User: The target is an HTH marR-type domain-containing protein from Cytophagales.

Target sequence: MLRNVIFYSIDKAIRQYRKLAQANIDRAGIAITVDQWLVLQVIREKDDVTQMEIAEQVFKDQASVARIIRLLLNHGLLTSEALPGDGRRSRLRVTAAGEKTLAAVEPIVLNNRQIALKGISEDDLTLLRHVLDRISANCSTLSSH

Starting minibinder: PPAWVRAFRDVLLRLRAGERVSRARLESALALVRREAPDTDAGKLAAGTLRRFIANIPPGEDSISIDDISNGPDYVPFLLKEKQ

The predicted pose of the binder on its target:
């Protein structure tokens, strides 16, 4: 029944992976969520990213991202400053504490991927990526109007 | 079950039931885990989880709810299942 529906299988796989990832971050004593880690990564990789751009990259609504950013600011992992010459825009920066946190989580994330992909060939992963990209494209055509 | 296990399970069950859990209760559970099971895999997981819950208490508040720790897929119920 549900186990024969491909979208149920996709949903189950990503939920199990995210549980594994969070559990191993917790075991290491690092007090961030997977989503907080993703938000920090996006901000570190792009100097002048907006909250809307962050939301798009992490697949969350802007209210959820704003809440994540507020927590990260409160914990000193992010800082916010007005852009020179544009007082209406702010720039988010990963702090030294945030960089230290990202460095601590990185080997955990890499190990989690190795665990989750054990026994899956590169050919299978390549095919899977193409299939998932095709599904996403099909859904975007309908949802974008 | 040991006291630290009961304290950790109590936090998780209250959150699953939709209750807010106070900072004081989270800190009490964390202290118990650190005292009774500091070097075990289960104790490390429980302590880390409780630290994350405390870290996710909204600024200016003194308690956490399941919505405060579920910014994506909900992890809390599966922790209980996997640890039994």
């Amino acid at each position: 029944m549900l186990r024969n529906v491909i979208f149920y299988s996709i949903d189950k796989a990503i939920r199990q992976y995210r549980k594994l990832a969070q559990a191993n971050i917790d075991r290491a004593g690092i007090a961030i969520t997977v989503d907080q880690w993703l938000v920090l990564q996006v901000i570190r990789e792009k100097d002048d990213v907006t909250q809307m751009e962050i939301a798009e990259q992490v697949f969350k609504d802007q209210a959820s991202v704003a809440r994540i950013i507020r927590l990260l600011l409160n914990h000193g992992l992010l800082t916010s400053e007005a852009l020179p010459g544009d007082g209406r825009r702010s720039r988010l920066r990963v702090t030294a504490a945030g960089e230290k946190t990202l460095a601590a989580v990185e080997p955990i994330v890499l190990n989690n991927r190795q665990i989750a992909l054990k026994g899956i060939s590169e050919d299978d992963l390549t095919l899977l990526r193409h299939v998932l990209d095709r599904i996403s494209a099909n859904c975007s055509t309908l949802s974008s109007h | 079950p040991p006291a630290w296990v009961r304290a950790f399970r109590d936090v998780l069950l209250r959150l699953r039931a939709g209750e807010r859990v106070s900072r004081a209760r989270l800190e009490s559970a964390l202290a118990l885990v650190r005292r009774e099971a500091p070097d075990t895999d289960a104790g490390k997981l429980a302590a880390g989880t409780l630290r994350r819950f405390i870290a996710n208490i909204p600024p200016g508040e003194d308690s956490i709810s399941i919505d405060d720790i579920s910014n994506g897929p909900d992890y809390v119920p599966f922790l209980l299942k996997e640890k039994q």

Reply: All structures and binding outcomes here are computational predictions, and none has been measured.

User: In the binder's third helix, Asp41 forms a salt bridge with target Arg27, and Gly48 grazes target Asp26. Which is predicted to bind more tightly, D41N+G48N or the starting sequence?

Reply: The starting sequence, which remains the parent. Asn48 hydrogen-bonds to the Asp26 backbone and rests against target Gly29, but Asn41 has no steady contact. The binder shifts, and its Leu45 leaves target Ala23. Either mutation could be responsible.

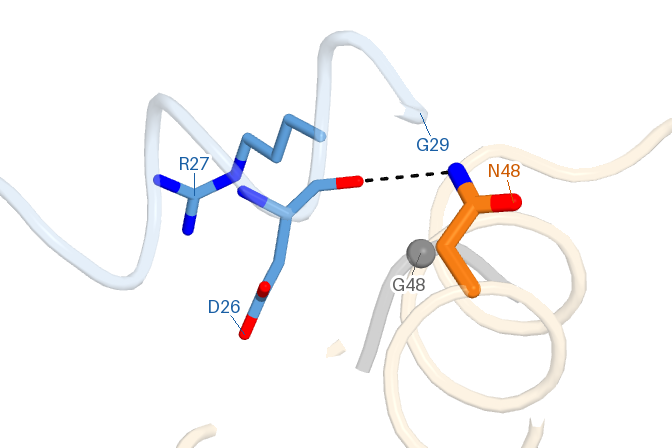
G48N near target Asp26, Arg27 and Gly29, with the old residue gray, the new one orange and the target's residues blue. In every panel, a dashed line is a polar contact in that particular model; the text goes by what most predictions agree on, which may be fewer bonds.

User: In a binder loop, Ser70 has no steady partner, and Asn71 makes a backbone hydrogen bond to target Lys60. Is S70E+N71D predicted to strengthen or weaken binding?

Reply: To strengthen it, so this becomes the parent sequence. The binder repositions, with Glu70 hydrogen-bonding to target Thr33 and the Asp35 backbone, and Asp71 forming a salt bridge with target Arg18. Together these probably outweigh the repulsion between Glu70 and Asp35.

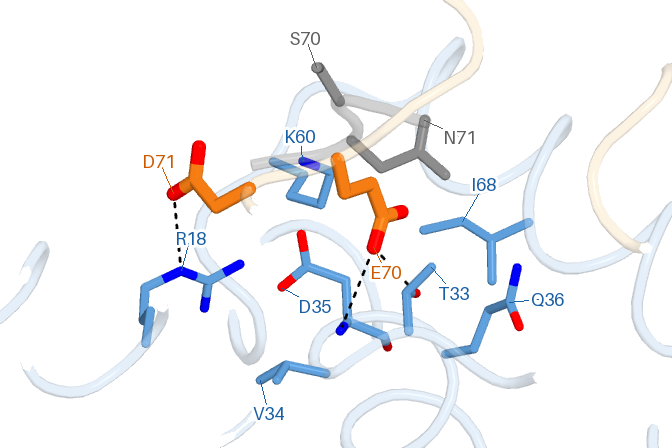
S70E+N71D with target residues including Arg18, Thr33, Asp35 and Lys60.

User: Binder Pro59, in a loop, lies against target Leu71 and Asn74. Does P59K hurt predicted binding?

Reply: Yes, it does. Lys59 keeps Asn74 but loses Leu71. Proline's compact, rigid ring may both suit that leucine and hold the loop in shape.

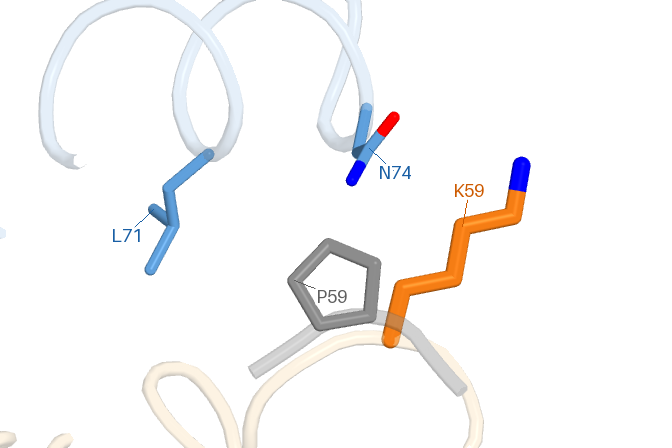
P59K beside target Leu71 and Asn74.

User: Binder Asp41 pairs with target Arg27, while the binder's loop residue Ile57 only brushes target Leu71. Would D41T+I57T be expected to bind better or worse than the parent?

Reply: Worse. Thr41 touches Arg27 without a salt bridge, Thr57 remains peripheral, and binder Arg52 gains contact with target Ala31. The missing charge is a plausible cause, though Thr57 may contribute.

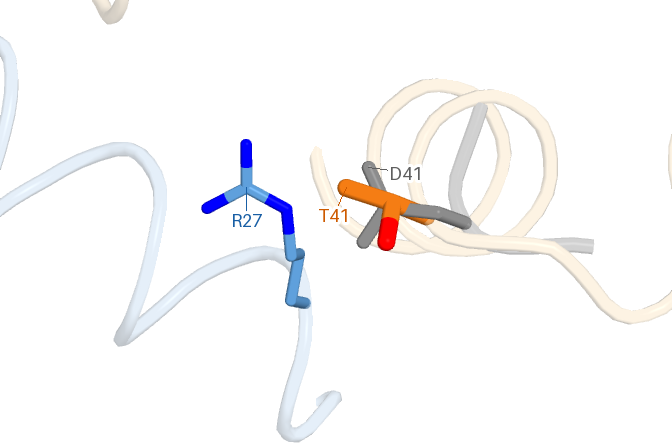
D41T beside target Arg27.

User: Binder Asp68, also in a loop, now hardly reaches target Arg67. Which has the tighter predicted binding, D68E or the parent?

Reply: The D68E variant, which is carried forward. Glu68 makes a backbone hydrogen bond with Arg67. The longer side chain may let the loop settle more favorably while keeping a negative charge near the arginine.

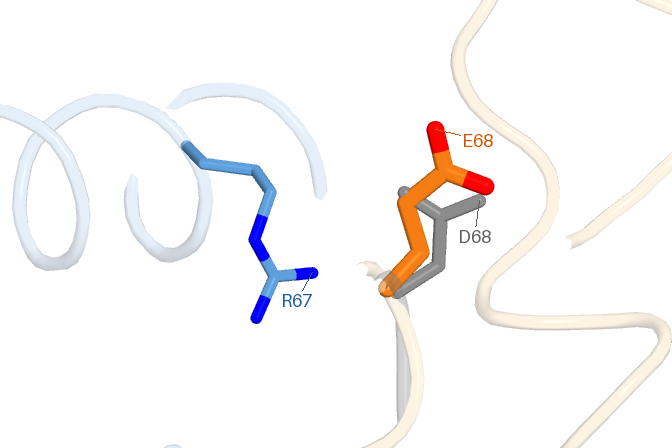
D68E beside target Arg67.

User: Binder Leu45, in the third helix, sits against target Ala23 and Arg27, and binder Pro59 against target Asn74. Does L45V+P59D strengthen or weaken modelled binding?

Reply: It weakens it greatly. Val45 keeps the same partners and Asp59 adds a hydrogen bond to Asn74, so the contacts don't explain the loss. Valine's poorer fit in helices or the loss of proline's rigidity might matter.

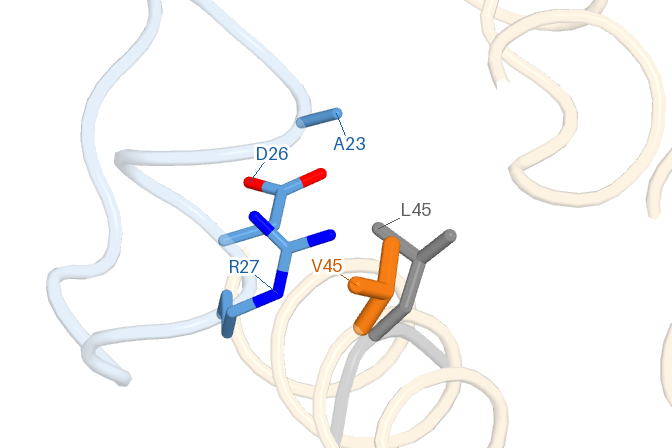
L45V near target Ala23, Asp26 and Arg27.

User: Binder Asp41 bridges to target Arg27, and binder Glu70 engages target Thr33 and Asp35. Does D41L+E70I hurt predicted binding?

Reply: Yes, badly. The binder shifts, Leu41 scarcely meets Arg27, and Ile70 has no steady contact. These hydrophobic side chains cannot replace a salt bridge or hydrogen bond, though their separate costs are unknown.

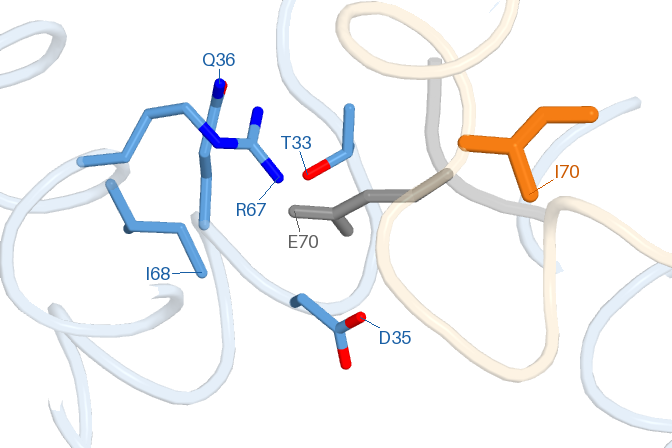
E70I with target residues including Thr33, Asp35 and Gln36.

User: Binder Lys44, in the third helix, skims target Asp26 and Arg27. Would K44E bind better or worse in the predictions?

Reply: Worse. Glu44 is just as marginal, and binder Tyr75 gains contact with target Ala23, so the contacts offer no clear cause. Repulsion from Asp26 is one possibility.

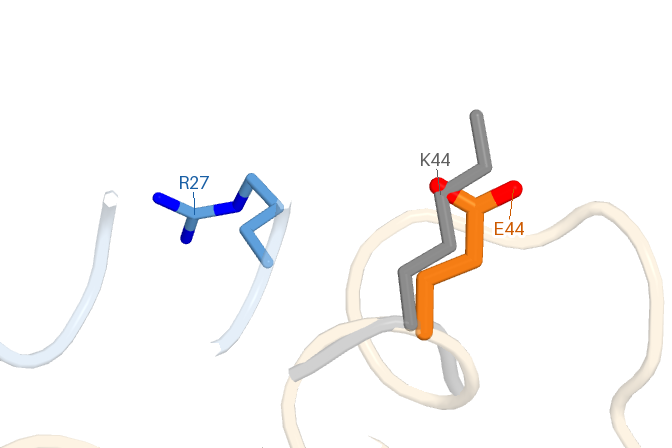
K44E beside target Arg27.

User: Binder Asp74, in the fourth helix, only grazes target Lys19. Between D74L and the parent, which is predicted to bind more tightly?

Reply: The parent, by a wide margin. Leu74 finds no steady partner. So little lost contact hardly explains the drop, but aspartate may be attracted to the basic target helix carrying Arg15, Arg18 and Lys19.

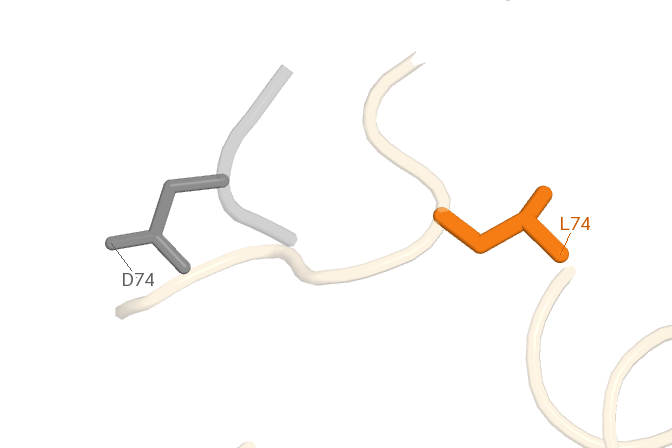
D74L, with the earlier binder laid onto the new pose and no target residue close enough to draw.

User: Binder Arg52, in the third helix, lies against target Gln22, Asp26, Ala31, Ile32 and Thr33, forming a salt bridge with Asp26. Is R52E predicted to strengthen or weaken binding?

Reply: To weaken it sharply. No reliable binding arrangement emerges, so new contacts cannot be assigned. A carboxylate beside Asp26 would probably be repelled.

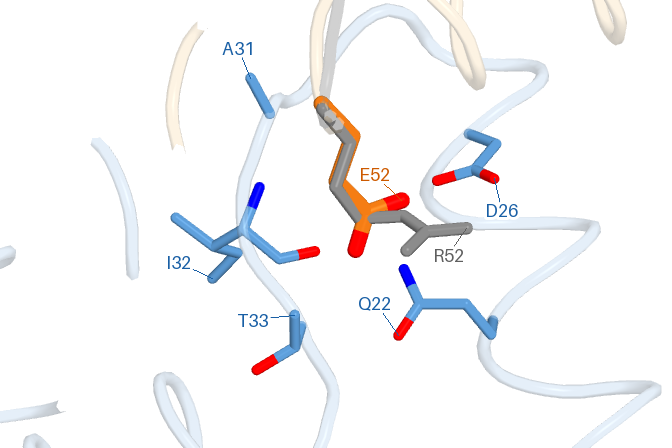
R52E laid onto the earlier design's pose, near target Gln22, Asp26, Ala31, Ile32 and Thr33.

User: Back at binder Asp41 and its salt bridge to target Arg27, does D41Y alone hurt modelled binding?

Reply: Yes. Tyr41 rests against Arg27 without the bridge, and binding is predicted to fall even though binder Tyr75 gains contacts with target Gln22, Ala23 and Asp26. A small acidic residue seems to suit this position, consistent with the earlier paired mutations.

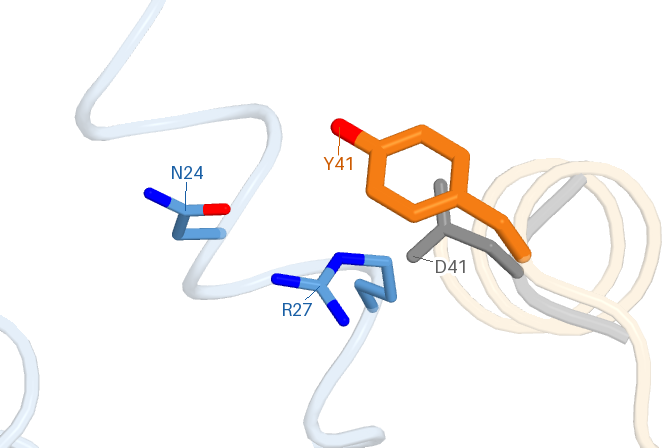
D41Y near target Asn24 and Arg27.

User: Binder Arg52 spans target Gln22 to Thr33 and pairs with Asp26. Would R52K be expected to bind better or worse?

Reply: Much worse. Lys52 keeps the salt bridge and Thr33 but loses Gln22, Ala31 and Ile32. Binder Glu70 also trades its Thr33 hydrogen bond for a salt bridge with target Lys60. Positive charge alone appears insufficient, and fit probably matters more.

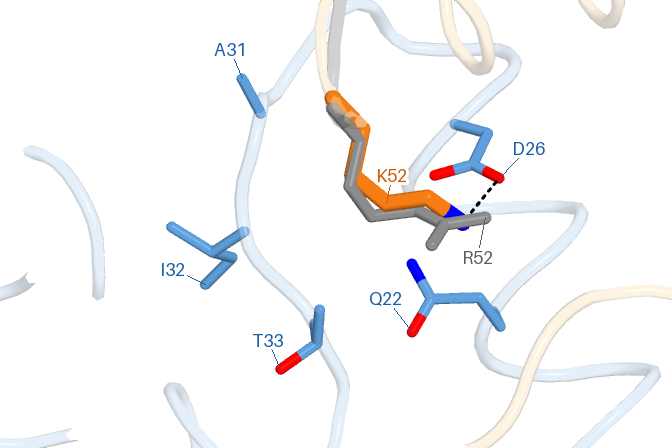
R52K among target Gln22, Asp26, Ala31, Ile32 and Thr33.

User: In the third helix, binder Leu45 touches target Ala23 and Arg27, and binder Ala55 makes a backbone hydrogen bond to target His75. Which is predicted to bind more tightly, L45D+A55K or the parent?

Reply: The parent, by far. Asp45 bridges to Arg27 but leaves Ala23, while Lys55 keeps the backbone bond and lies against His75 and target Ala31. Binder Glu70 loses its hold on target Thr33 and Asp35. Those losses may outweigh the gains, but neither mutation can be singled out.

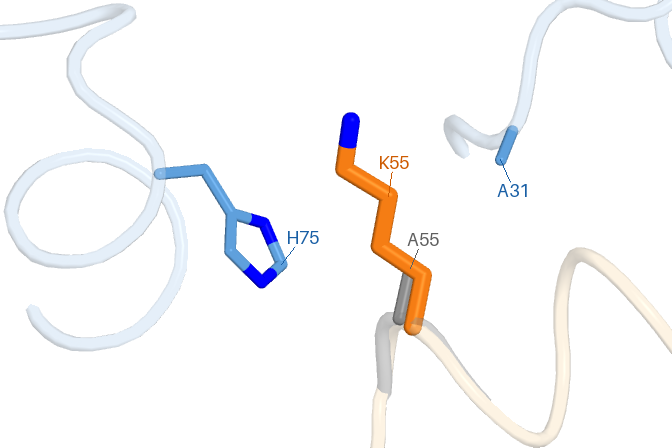
A55K beside target Ala31 and His75.

User: Binder Asn56, late in the third helix, hydrogen-bonds to target Gln36, and binder Asp74 brushes target Lys19. Does N56Q+D74E strengthen or weaken predicted binding?

Reply: It weakens it substantially. Gln56 meets target Leu71 instead of Gln36, Glu74 stays marginal, and binder Tyr75 gains contact with Lys19. Both mutations preserve the chemistry but lengthen the side chain, suggesting that reach matters at one or both positions.

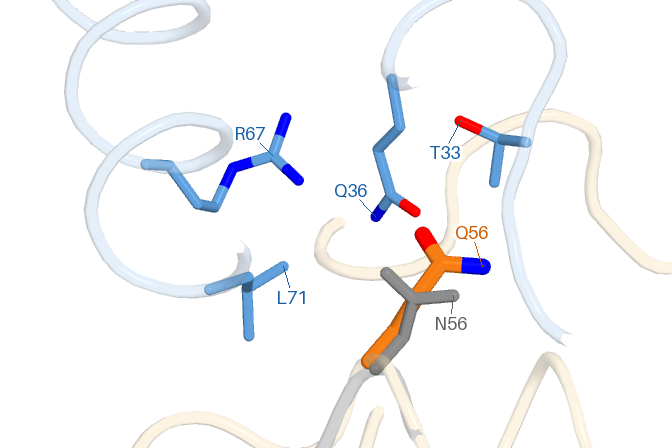
N56Q near target Thr33, Gln36, Arg67 and Leu71.

User: Binder Gly48 makes only glancing contact with target Asp26. Does G48N by itself hurt predicted binding?

Reply: Yes, severely. Asn48 again hydrogen-bonds to the Asp26 backbone and touches target Gly29. Binder Leu45 gains Asp26, but binder Asp41 no longer packs against target Arg27. Glycine probably allows a close approach that the added side chain disturbs.

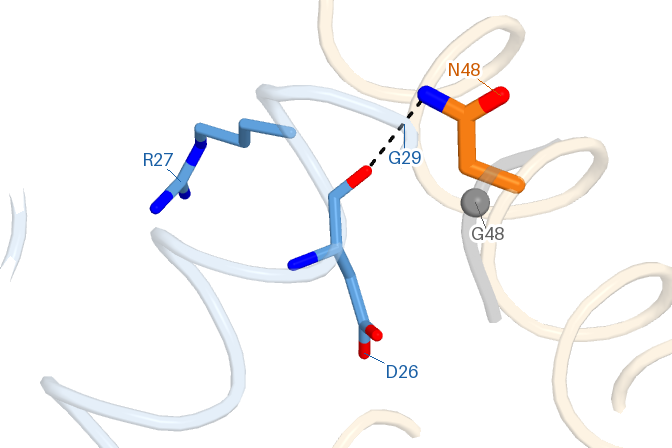
G48N near target Asp26, Arg27 and Gly29.

User: Binder Arg52 has its Asp26 salt bridge and also touches target Gln22, Ala31, Ile32 and Thr33. Would R52M bind better or worse in the predictions?

Reply: Much better, and it becomes the parent. Met52 lies against Gln22, Asp26 and Thr33 with no salt bridge. Binder Tyr75 gains Gln22 and target Ala23, including a hydrogen bond to the Ala23 backbone, while binder Leu45 loses target Arg27. Methionine may fill this space without the cost of burying a charge, which would also fit the results for lysine and glutamate.

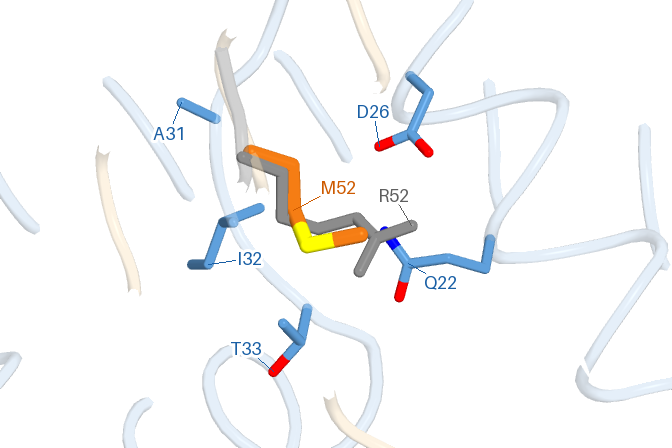
R52M among target Gln22, Asp26, Ala31, Ile32 and Thr33.

User: Which design comes out best overall?

Reply: The one carrying R52M+D68E+S70E+N71D. It is predicted to bind far better than the starting sequence, with a confidently modelled interface.

Final sequence: PPAWVRAFRDVLLRLRAGERVSRARLESALALVRREAPDTDAGKLAAGTLRMFIANIPPGEDSISIDEIEDGPDYVPFLLKEKQ

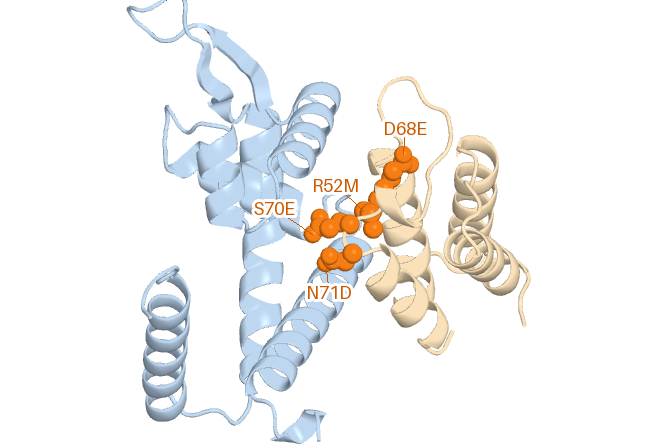
The final complex, with the target pale blue, the binder pale orange and side chains that differ from the start shown as orange spheres.

User: What does this target want from a binder?

Reply: Along the binder's third helix, the predictions favor flexible, uncharged Met52 against target Gln22, Asp26 and Thr33, with glycine leaving room at position 48. They favor keeping Asp41 and Lys44 by target Arg27, and nonpolar Leu45 by target Ala23. Binder Thr49, Arg51, Ala55 and Asn56 supply hydrogen bonds to target Asp26, Gly29, His75 and Gln36 respectively, though none was varied alone. Binder Pro59 covers target Leu71 and Asn74.

Further along the binder, the predictions favor acidic side chains. Glu70 and Asp71, introduced together, both pair with target Arg18, and Glu70 also hydrogen-bonds to target Thr33. Asp74 pairs with target Arg15. Glu68 is preferred to aspartate, although its Arg67 bond is absent from the final model. The binder's aromatic Tyr75 and Phe78, never varied, rest on target Lys19, with Tyr75 extending to Gln22, Ala23 and Asp26.

The predictions disfavor glutamate or lysine at binder position 52, added bulk at 48, glutamate at 44, lysine at 59, and hydrophobic replacements for Asp41 or Asp74. A new hydrogen bond or salt bridge is not enough to expect tighter binding, especially when it displaces contacts elsewhere.